# Mutating a nanobody against a Marinifilaceae DUF4412 protein

The target is a DUF4412 domain-containing protein from Marinifilaceae.

Target sequence: MKQGLSIILILLLVTGCKLKSETDNKINEGIITYDVSYFTSEKDNPIIALLPNKVELRFKDNNICLISEGYLGFFSTKFISRYENKSSNILLKVLSNKLNYEFPKDEVAFVYSQLPPTKIEYQDSTKHIAGYECKQATIYLDDQSKTKVDVFYTIDIGLKDPNRNTPLYGIPGVLMEFETTMNQVKTKFTAQSVNLISVSEEDFNIPEEYVLSDLKTLKKYIVDFN

Starting nanobody, numbered sequentially: QVQLQESGGGLVQAGGSLRLSCAASGRTFSDYTMGWFRQAPGKEREFVAAIVYGGVATYDADSVKGRFAISRDNAKNTVYLQMNSLKPEDTAVYYCAAQEGVRDPLSPDSYDYWGQGTQVTVSS

Predicted complex (target, then binder):
């Protein structure tokens, strides 16, 4: 009687664990690599040669780390956004200077030169990008012309609020092809690969050598394009 | 831990207007994307409109474009649906819904909190 009861209990526990493990697996970490291109050529503005042509988005448990480097690593920017506490930071390295700016909650990152759109329209068409089916959205920019721009995003990478702290925060999936204006340079991002590999928790931590700074100080190191 | 309560439904003649309200209680309202859905008898719940947290960007279903407008007042923890030029096919129970942040605001499955609904009936 007691031995039969114990066997039944053990079997129920094992079965429950297996079913939970198999059904609860989901994409929760990985690296997206973007190609970056600029609408202004190096011939018209030589500083374009120093700007990054690739950007990495690393994600884990809805945390996001966006990494870009230029000119042999003398310029680097790392955007960190932790989902649970809604905290966000920009880490800027310019030569030997390493600065950390903490964003107020819900603030769009200052590197963006465009306002969030006033309206978003879902489109029926789809496109495959980097092995993912992507949906199309049309955004209406907050300008006098109500300029329309198309973006492509996937819901198959299950990040919550994936575009937070960007002008495109209203897009309900991971952006795979989009345009934005950063430091007044019109820029296009296209996902080249999604690699579903382990991501270190350290990618979402602020290294000790990055000094907490205010926005005014950080902006002294940002190159203006005119 | 967010509770939603709709109000403002009723009977209205075709061509008329109605304004729905949804009062939210609980956690920080400004962190939520708010949506309106509707369900007619025998049909699946269908998307009507959504307004993203922060209050700037909106989504509208094609069937209501130009007639319905979603808005929010974060100080009053309230989202509104202004419905103009109402048609008999707009007759349904209208539901308010909330999701933290934004994830597929057109899909009912992405919303974690729902109100009880308010009936809107549009007569010929």
């Amino acid at each position: 009687m007691k031995q039969g009861l114990s066997i039944i209990l053990i079997l129920l526990l094992v079965t429950g664990c297996k079913l939970k493990s198999e059904t609860d697996n989901k994409i929760n970490e990985g690296i997206i690599t973007y190609d970056v291109s600029y609408f202004t050529s190096e011939k018209d503005n030589p500083i374009i040669a120093l700007l990054p042509n690739k950007v990495e988005l690393r994600f884990k448990d809805n945390n996001i780390c966006l990494i870009s480097e230029g000119y042999l690593g003398f310029f680097s920017t790392k955007f960190i956004s932790r989902y649970e506490n809604k905290s966000s930071n920009i880490l800027l390295k310019v030569l030997s200077n390493k600065l950390n700016y903490e964003f107020p909650k819900d603030e769009v990152a200052f590197v963006y030169s465009q306002l969030p759109p006033t309206k978003i329209e879902y489109q029926d068409s789809t496109k495959h990008i980097a092995g993912y089916e992507c949906k199309q959205a049309t955004i209406y920019l907050d300008d006098q012309s109500k300029t329309k721009v198309d973006v492509f995003y996937t819901i198959d990478i299950g990040l919550k609020d994936p575009n937070r702290n960007t002008p495109l925060y209203g897009i309900p999936g991971v952006l795979m092809e989009f345009e934005t204006t950063m430091n007044q340079v019109k820029t296009k991002f296209t996902a080249q690969s999604v690699n579903l590999i382990s991501v270190s928790e350290e990618d979402f931590n602020i290294p000790e050598e990055y000094v907490l700074s205010d926005l005014k100080t950080l902006k002294k190191y940002i190159v203006d394009f005119n | 831990q967010v509770q939603l309560q709709e109000s403002g439904g009723g009977l209205v003649q075709a061509g008329g207007s109605l304004r729905l309200s949804c009062a939210a209680s609980g956690r920080t309202f400004s962190d939520y994307t708010m949506g309106w859905f509707r369900q007619a008898p025998g049909k699946e719940r269908e998307f009507v409109a959504a307004i993203v947290y922060g209050g700037v960007a909106t989504y509208d279903a094609d069937s209501v474009k130009g007639r319905f407008a979603i808005s929010r007042d974060n100080a009053k923890n309230t989202v509104y649906l202004q419905m103009n030029s109402l048609k008999p096919e707009d007759t349904a129970v209208y539901y308010c819904a909330a999701q933290e942040g934004v994830r597929d605001p057109l899909s009912p499955d992405s919303y974690d909190y729902w109100g009880q609904g308010t009936q809107v009936t549009v007569s010929s």

All structures and binding outcomes here come from computation, and none has been measured.

## Trial 1: Val52→Thr

What does threonine do in place of the nanobody's Val52, in CDR2?

Result: Predicted affinity is far lower, so the starting design remains the template, the best design so far. Val52 rests against target Tyr169 and Gly170, whereas the mutant cannot be placed reliably. The two side chains are similar in size, which suggests that the polar hydroxyl is the problem.

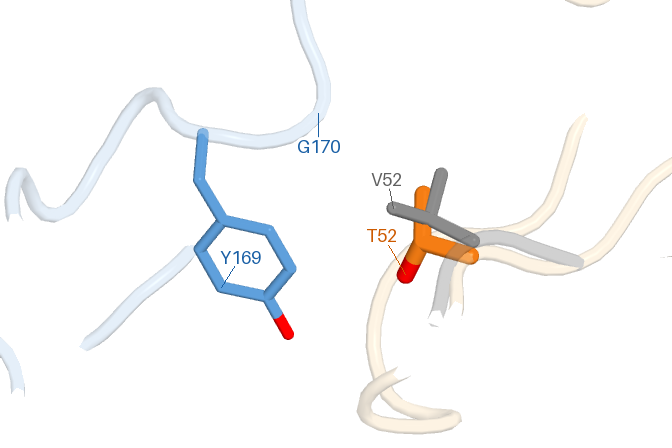
Val52→Thr laid onto the template's pose by target Tyr169 and Gly170, with the old side chain gray, the new one orange and target residues blue. Each close-up shows one of several predicted models, with close polar atoms joined by dashes; the discussion ignores those that don't recur across predictions.

## Trial 2: Gly54→Arg

How does a long, positive side chain fare at this CDR2 glycine?

Result: The mutant is predicted to bind more tightly and becomes the template. Gly54 only grazes target Tyr169. Arg54 lies against target Asp106 and Tyr169 and hydrogen-bonds to the backbones of Asp106 and Arg164. Its reach and hydrogen-bond donors probably let it bridge two target loops.

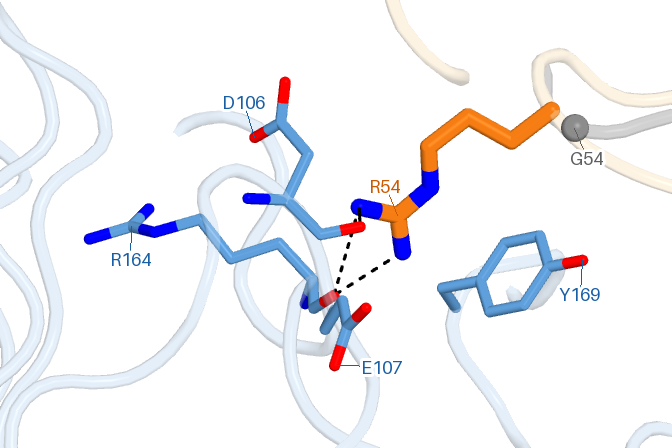
Gly54→Arg with target Asp106, Glu107, Arg164 and Tyr169.

## Trial 3: Val102→Asn

What happens when this CDR3 valine gives way to an amide?

Result: This is a predicted loss, and valine stays. Val102 nestles against target Gly170 and Pro172, while asparagine only skims these and their neighbors. A polar amide is probably a poorer partner for the nonpolar proline ring.

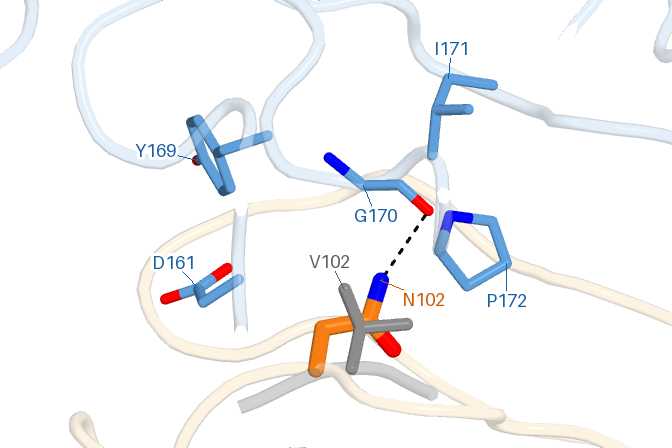
Val102→Asn with target Asp161 and Tyr169 through Pro172.

## Trial 4: Tyr59→Arg

Can arginine stand in for Tyr59 of CDR2?

Result: The mutant is far inferior by the score and is dropped. Tyr59 leans on target Ile120 and hydrogen-bonds to the backbone of target Gly170. Arginine yields no trustworthy pose, perhaps because a charge sits poorly beside isoleucine.

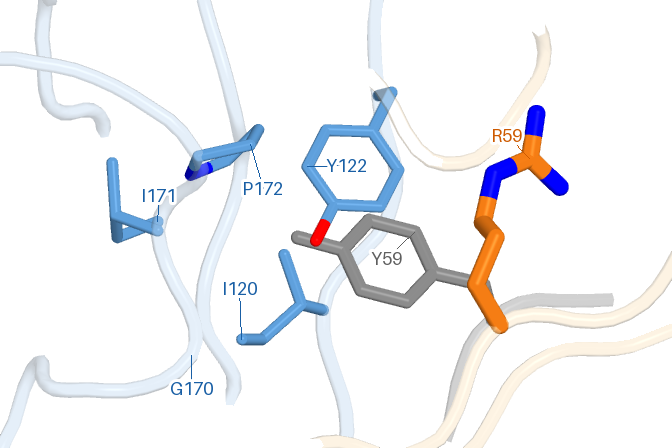
Tyr59→Arg with target Ile120, Tyr122 and Gly170 through Pro172.

## Trial 5: Tyr53→Asn

What if the smaller asparagine replaces Tyr53 in CDR2?

Result: Predicted affinity is lower, so the template keeps tyrosine. Tyr53 hydrogen-bonds to target Asp161 and presses against both Asp161 and Tyr169. Asparagine retains only a faint touch on Tyr169, presumably for lack of reach. New contacts from binder Val56 to target Thr118 and binder Lys65 to target Glu121 apparently do not compensate.

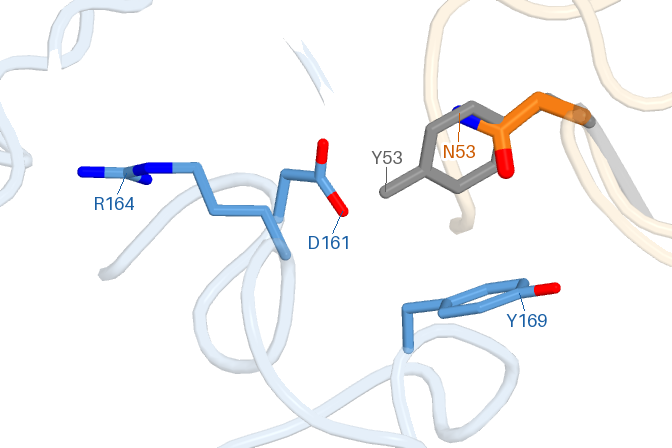
Tyr53→Asn with target Asp161, Arg164 and Tyr169.

## Trial 6: Tyr59→Lys

How does lysine compare with tyrosine at position 59?

Result: It brings a large predicted loss and is discarded. No dependable pose emerges to compare with tyrosine's hold on target Ile120 and Gly170. As with arginine, a flexible, charged chain seems a poor substitute for the ring.

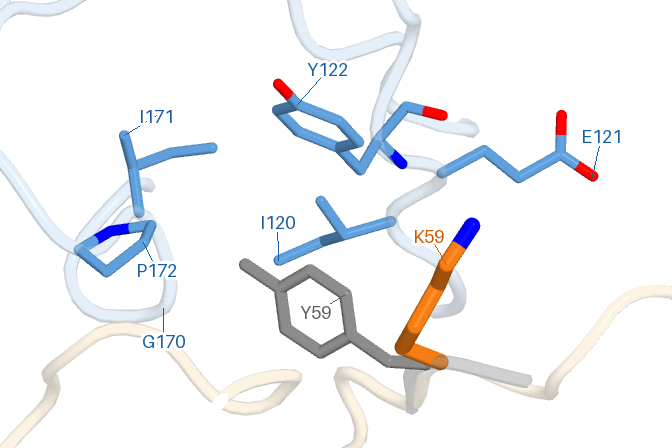
Tyr59→Lys laid onto the template's pose, with target Ile120 through Tyr122 and Gly170 through Pro172.

## Trial 7: Pro105→Ala

What comes of trading this CDR3 proline for alanine?

Result: The mutant is predicted to bind more weakly, and proline stays. Pro105 sits against target Pro172, a contact that alanine exchanges for a backbone hydrogen bond to target Tyr122. Binder Tyr59 also gains contact with Tyr122, while binder Tyr53 loses its packing against target Asp161. Proline may supply both nonpolar surface and useful loop rigidity.

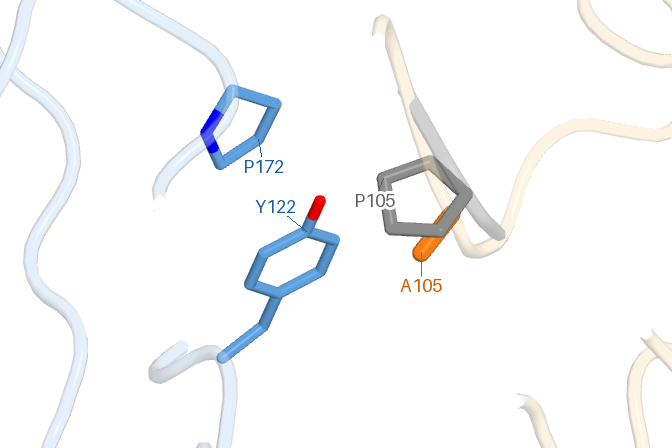
Pro105→Ala with target Tyr122 and Pro172.

## Trial 8: Tyr59→Phe

What changes if Tyr59 keeps its ring without the hydroxyl?

Result: Predicted affinity is lower, leaving the template unchanged. The hydrogen bond to target Gly170 disappears, and the ring meets target Tyr122 instead of Ile120. Phenylalanine costs less than arginine or lysine, suggesting that the ring is useful in itself and the hydroxyl holds it in position.

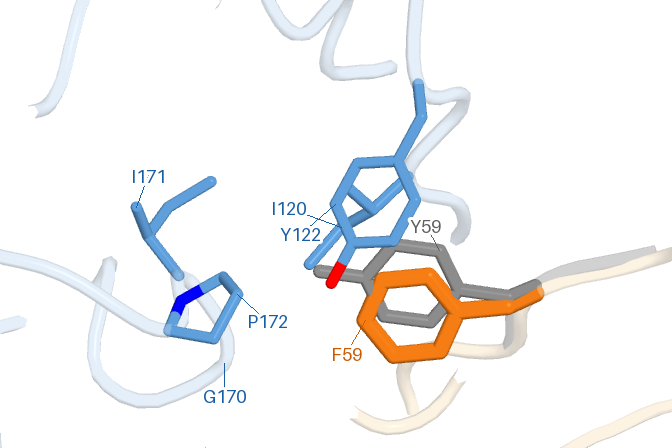
Tyr59→Phe with target Ile120, Tyr122 and Gly170 through Pro172.

## Trial 9: Val102→Trp

How does a large aromatic side chain do at position 102 of CDR3?

Result: The predicted loss is large, and the mutation is dropped. Valine fits against target Gly170 and Pro172, but the tryptophan mutant has no convincing placement. Both residues are hydrophobic, so bulk is the likely obstacle.

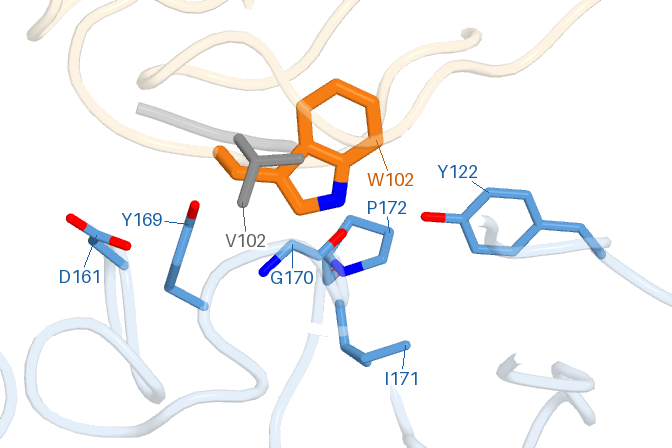
Val102→Trp with target Tyr122, Asp161 and Tyr169 through Pro172.

## Trial 10: Tyr53→Ala

What if the side chain of Tyr53 becomes a methyl group?

Result: Alanine is inferior by the score and is not kept. Like asparagine, it loses the hydrogen bond and packing with target Asp161 and only brushes target Tyr169. Together, the two mutations point to a need for tyrosine's length and broad surface.

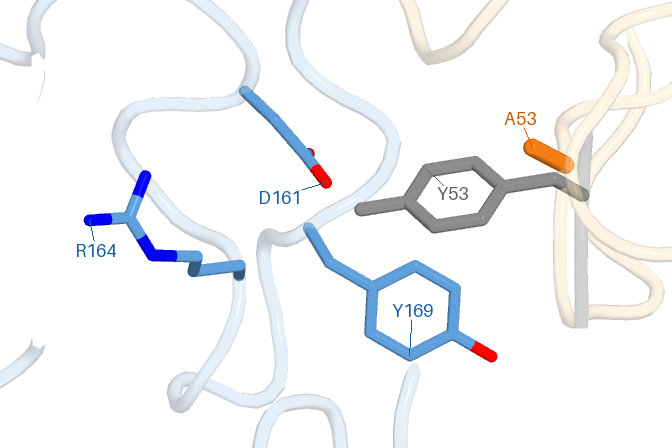
Tyr53→Ala with target Asp161, Arg164 and Tyr169.

## Trial 11: Ala57→Asp

What does a negative charge do at Ala57 in CDR2?

Result: The mutant is predicted to bind far more weakly, so alanine stays. Ala57 tucks against target Ile120, while aspartate leaves the pose uncertain. A carboxylate here would probably have to shed water to face a hydrocarbon that offers little in return.

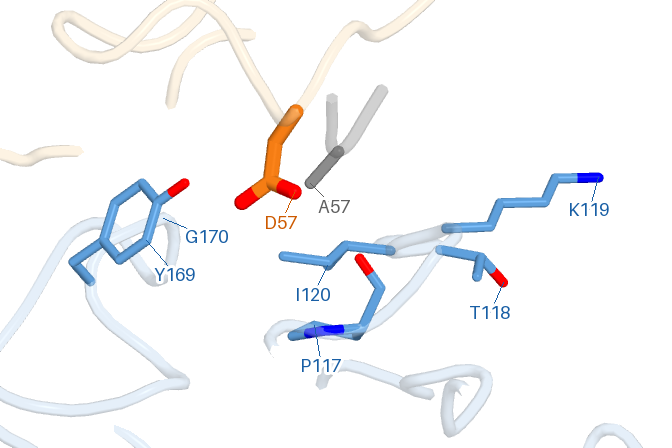
Ala57→Asp with target Pro117 through Ile120, Tyr169 and Gly170.

## Trial 12: Arg103→Asn

How does a short, neutral amide compare with this CDR3 arginine?

Result: It gives a predicted loss, and the template stands. Arg103 makes only glancing contact with target Pro172, and asparagine is similarly loose against target Lys160, Asp161 and Pro172. These contacts do not explain the drop.

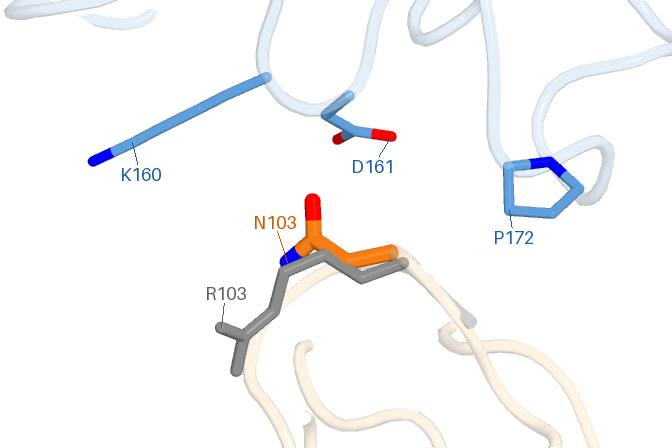
Arg103→Asn with target Lys160, Asp161 and Pro172.

## Trial 13: Gly55→Val

What happens when Gly55 in CDR2 acquires a branched side chain?

Result: Predicted affinity is much lower, and glycine is retained. Gly55 hardly meets target Tyr169, yet with valine the complex cannot be modelled with confidence. The loop may need a backbone shape that favors glycine, or it may simply lack room.

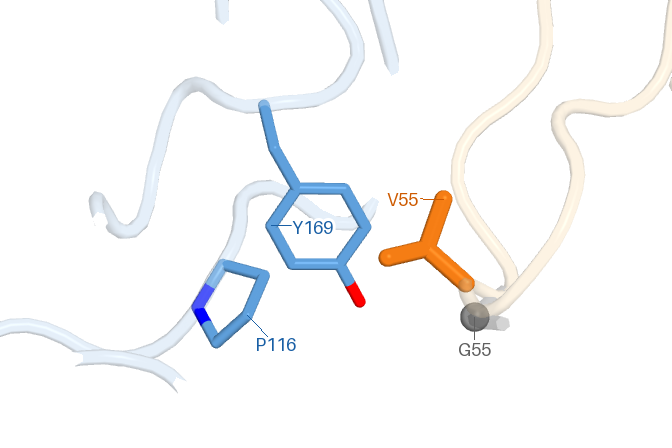
Gly55→Val with target Pro116 and Tyr169.

## Trial 14: Gly55→Ile

And isoleucine at the same position?

Result: This too is a large predicted loss and is set aside. Glycine's light touch on target Tyr169 again gives way to an unreliable pose. Isoleucine and valine both branch next to the backbone, so they may strain the loop in the same way.

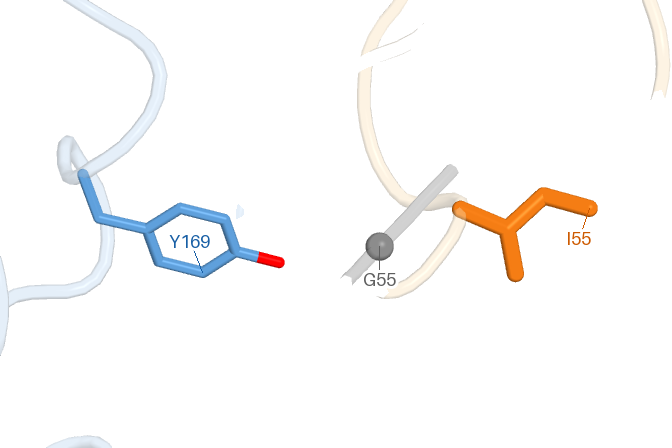
Gly55→Ile with target Tyr169.

## Trial 15: Val102→Asp

How does an acidic residue fare in place of Val102?

Result: By the score it is far inferior, so valine remains. No credible pose replaces the fit against target Gly170 and Pro172. The charge may suit neither that patch nor nearby target Asp161. Taken with asparagine and tryptophan, this suggests a site for something compact and nonpolar.

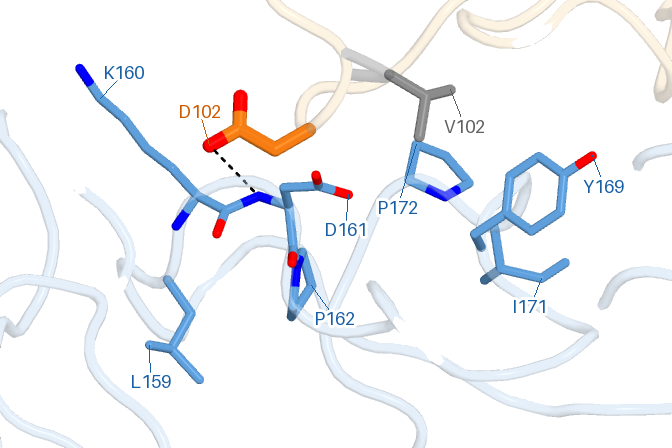
Val102→Asp with target Leu159 through Pro162, Tyr169, Ile171 and Pro172.

## Trial 16: Arg103→Met

What if position 103 stays long but becomes uncharged?

Result: Predicted affinity is essentially unchanged, and the template keeps arginine. Both side chains just skim target Pro172. Since methionine is tolerated and asparagine is disfavored, a long, partly nonpolar chain may matter more than charge.

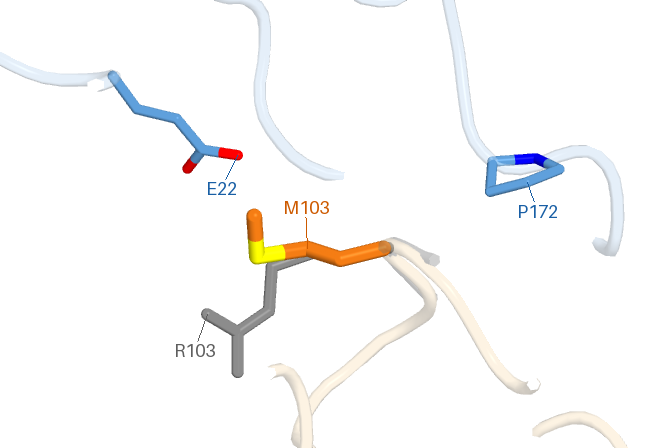
Arg103→Met with target Glu22 and Pro172.

## Trial 17: Asp104→Glu

What does lengthening this CDR3 acid by one carbon do?

Result: It yields a predicted gain and is carried forward. Asp104 grazes target Pro172, while glutamate also reaches lightly to target Lys135 and Ile155. Attraction to the lysine could contribute, but no salt bridge appears, so the contacts leave the cause unsettled.

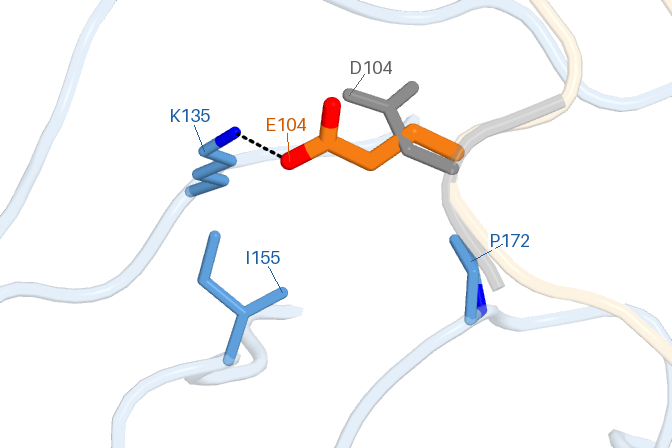
Asp104→Glu with target Lys135, Ile155 and Pro172.

## The final design: Gly54→Arg + Asp104→Glu

The best design carries these two mutations and is far superior to the start by the score. Its interface is predicted with moderate confidence and includes a salt bridge from binder Arg54 to target Asp106.

Final sequence: QVQLQESGGGLVQAGGSLRLSCAASGRTFSDYTMGWFRQAPGKEREFVAAIVYRGVATYDADSVKGRFAISRDNAKNTVYLQMNSLKPEDTAVYYCAAQEGVREPLSPDSYDYWGQGTQVTVSS

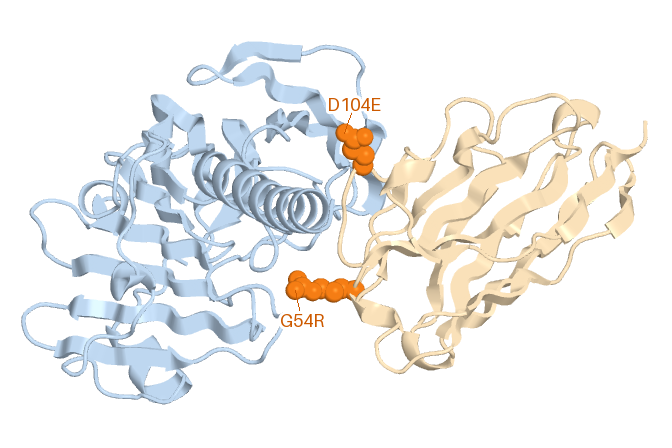
The whole final complex, with the target pale blue, the binder pale orange, and the side chains from Gly54→Arg + Asp104→Glu as orange spheres.

## What this target wants from a binder

The predictions favor a binder that covers the target's Tyr169 to Pro172 loop and the strand around Ile120. CDR2 carries much of this interface, with small nonpolar residues at 52 and 57, tyrosines that both pack and hydrogen-bond at 53 and 59, and arginine at 54 reaching target Asp106 and Arg164. Binder Thr58 pairs its backbone with the target strand, and framework Lys65 forms a salt bridge with target Glu121, though no trial tests either.

In CDR3, the predictions favor compact, nonpolar Val102 and Pro105 against target Pro172, a long side chain at 103, and glutamate over aspartate at 104.

The changes to avoid most, judging by predicted losses, are threonine at 52, branched residues in place of Gly55, negative charge at 57 or 102, positive charge at 59, and tryptophan's bulk at 102. Shortening Tyr53, removing the Tyr59 hydroxyl, and placing asparagine at 102 or 103 or alanine at 105 carry smaller but clear predicted costs.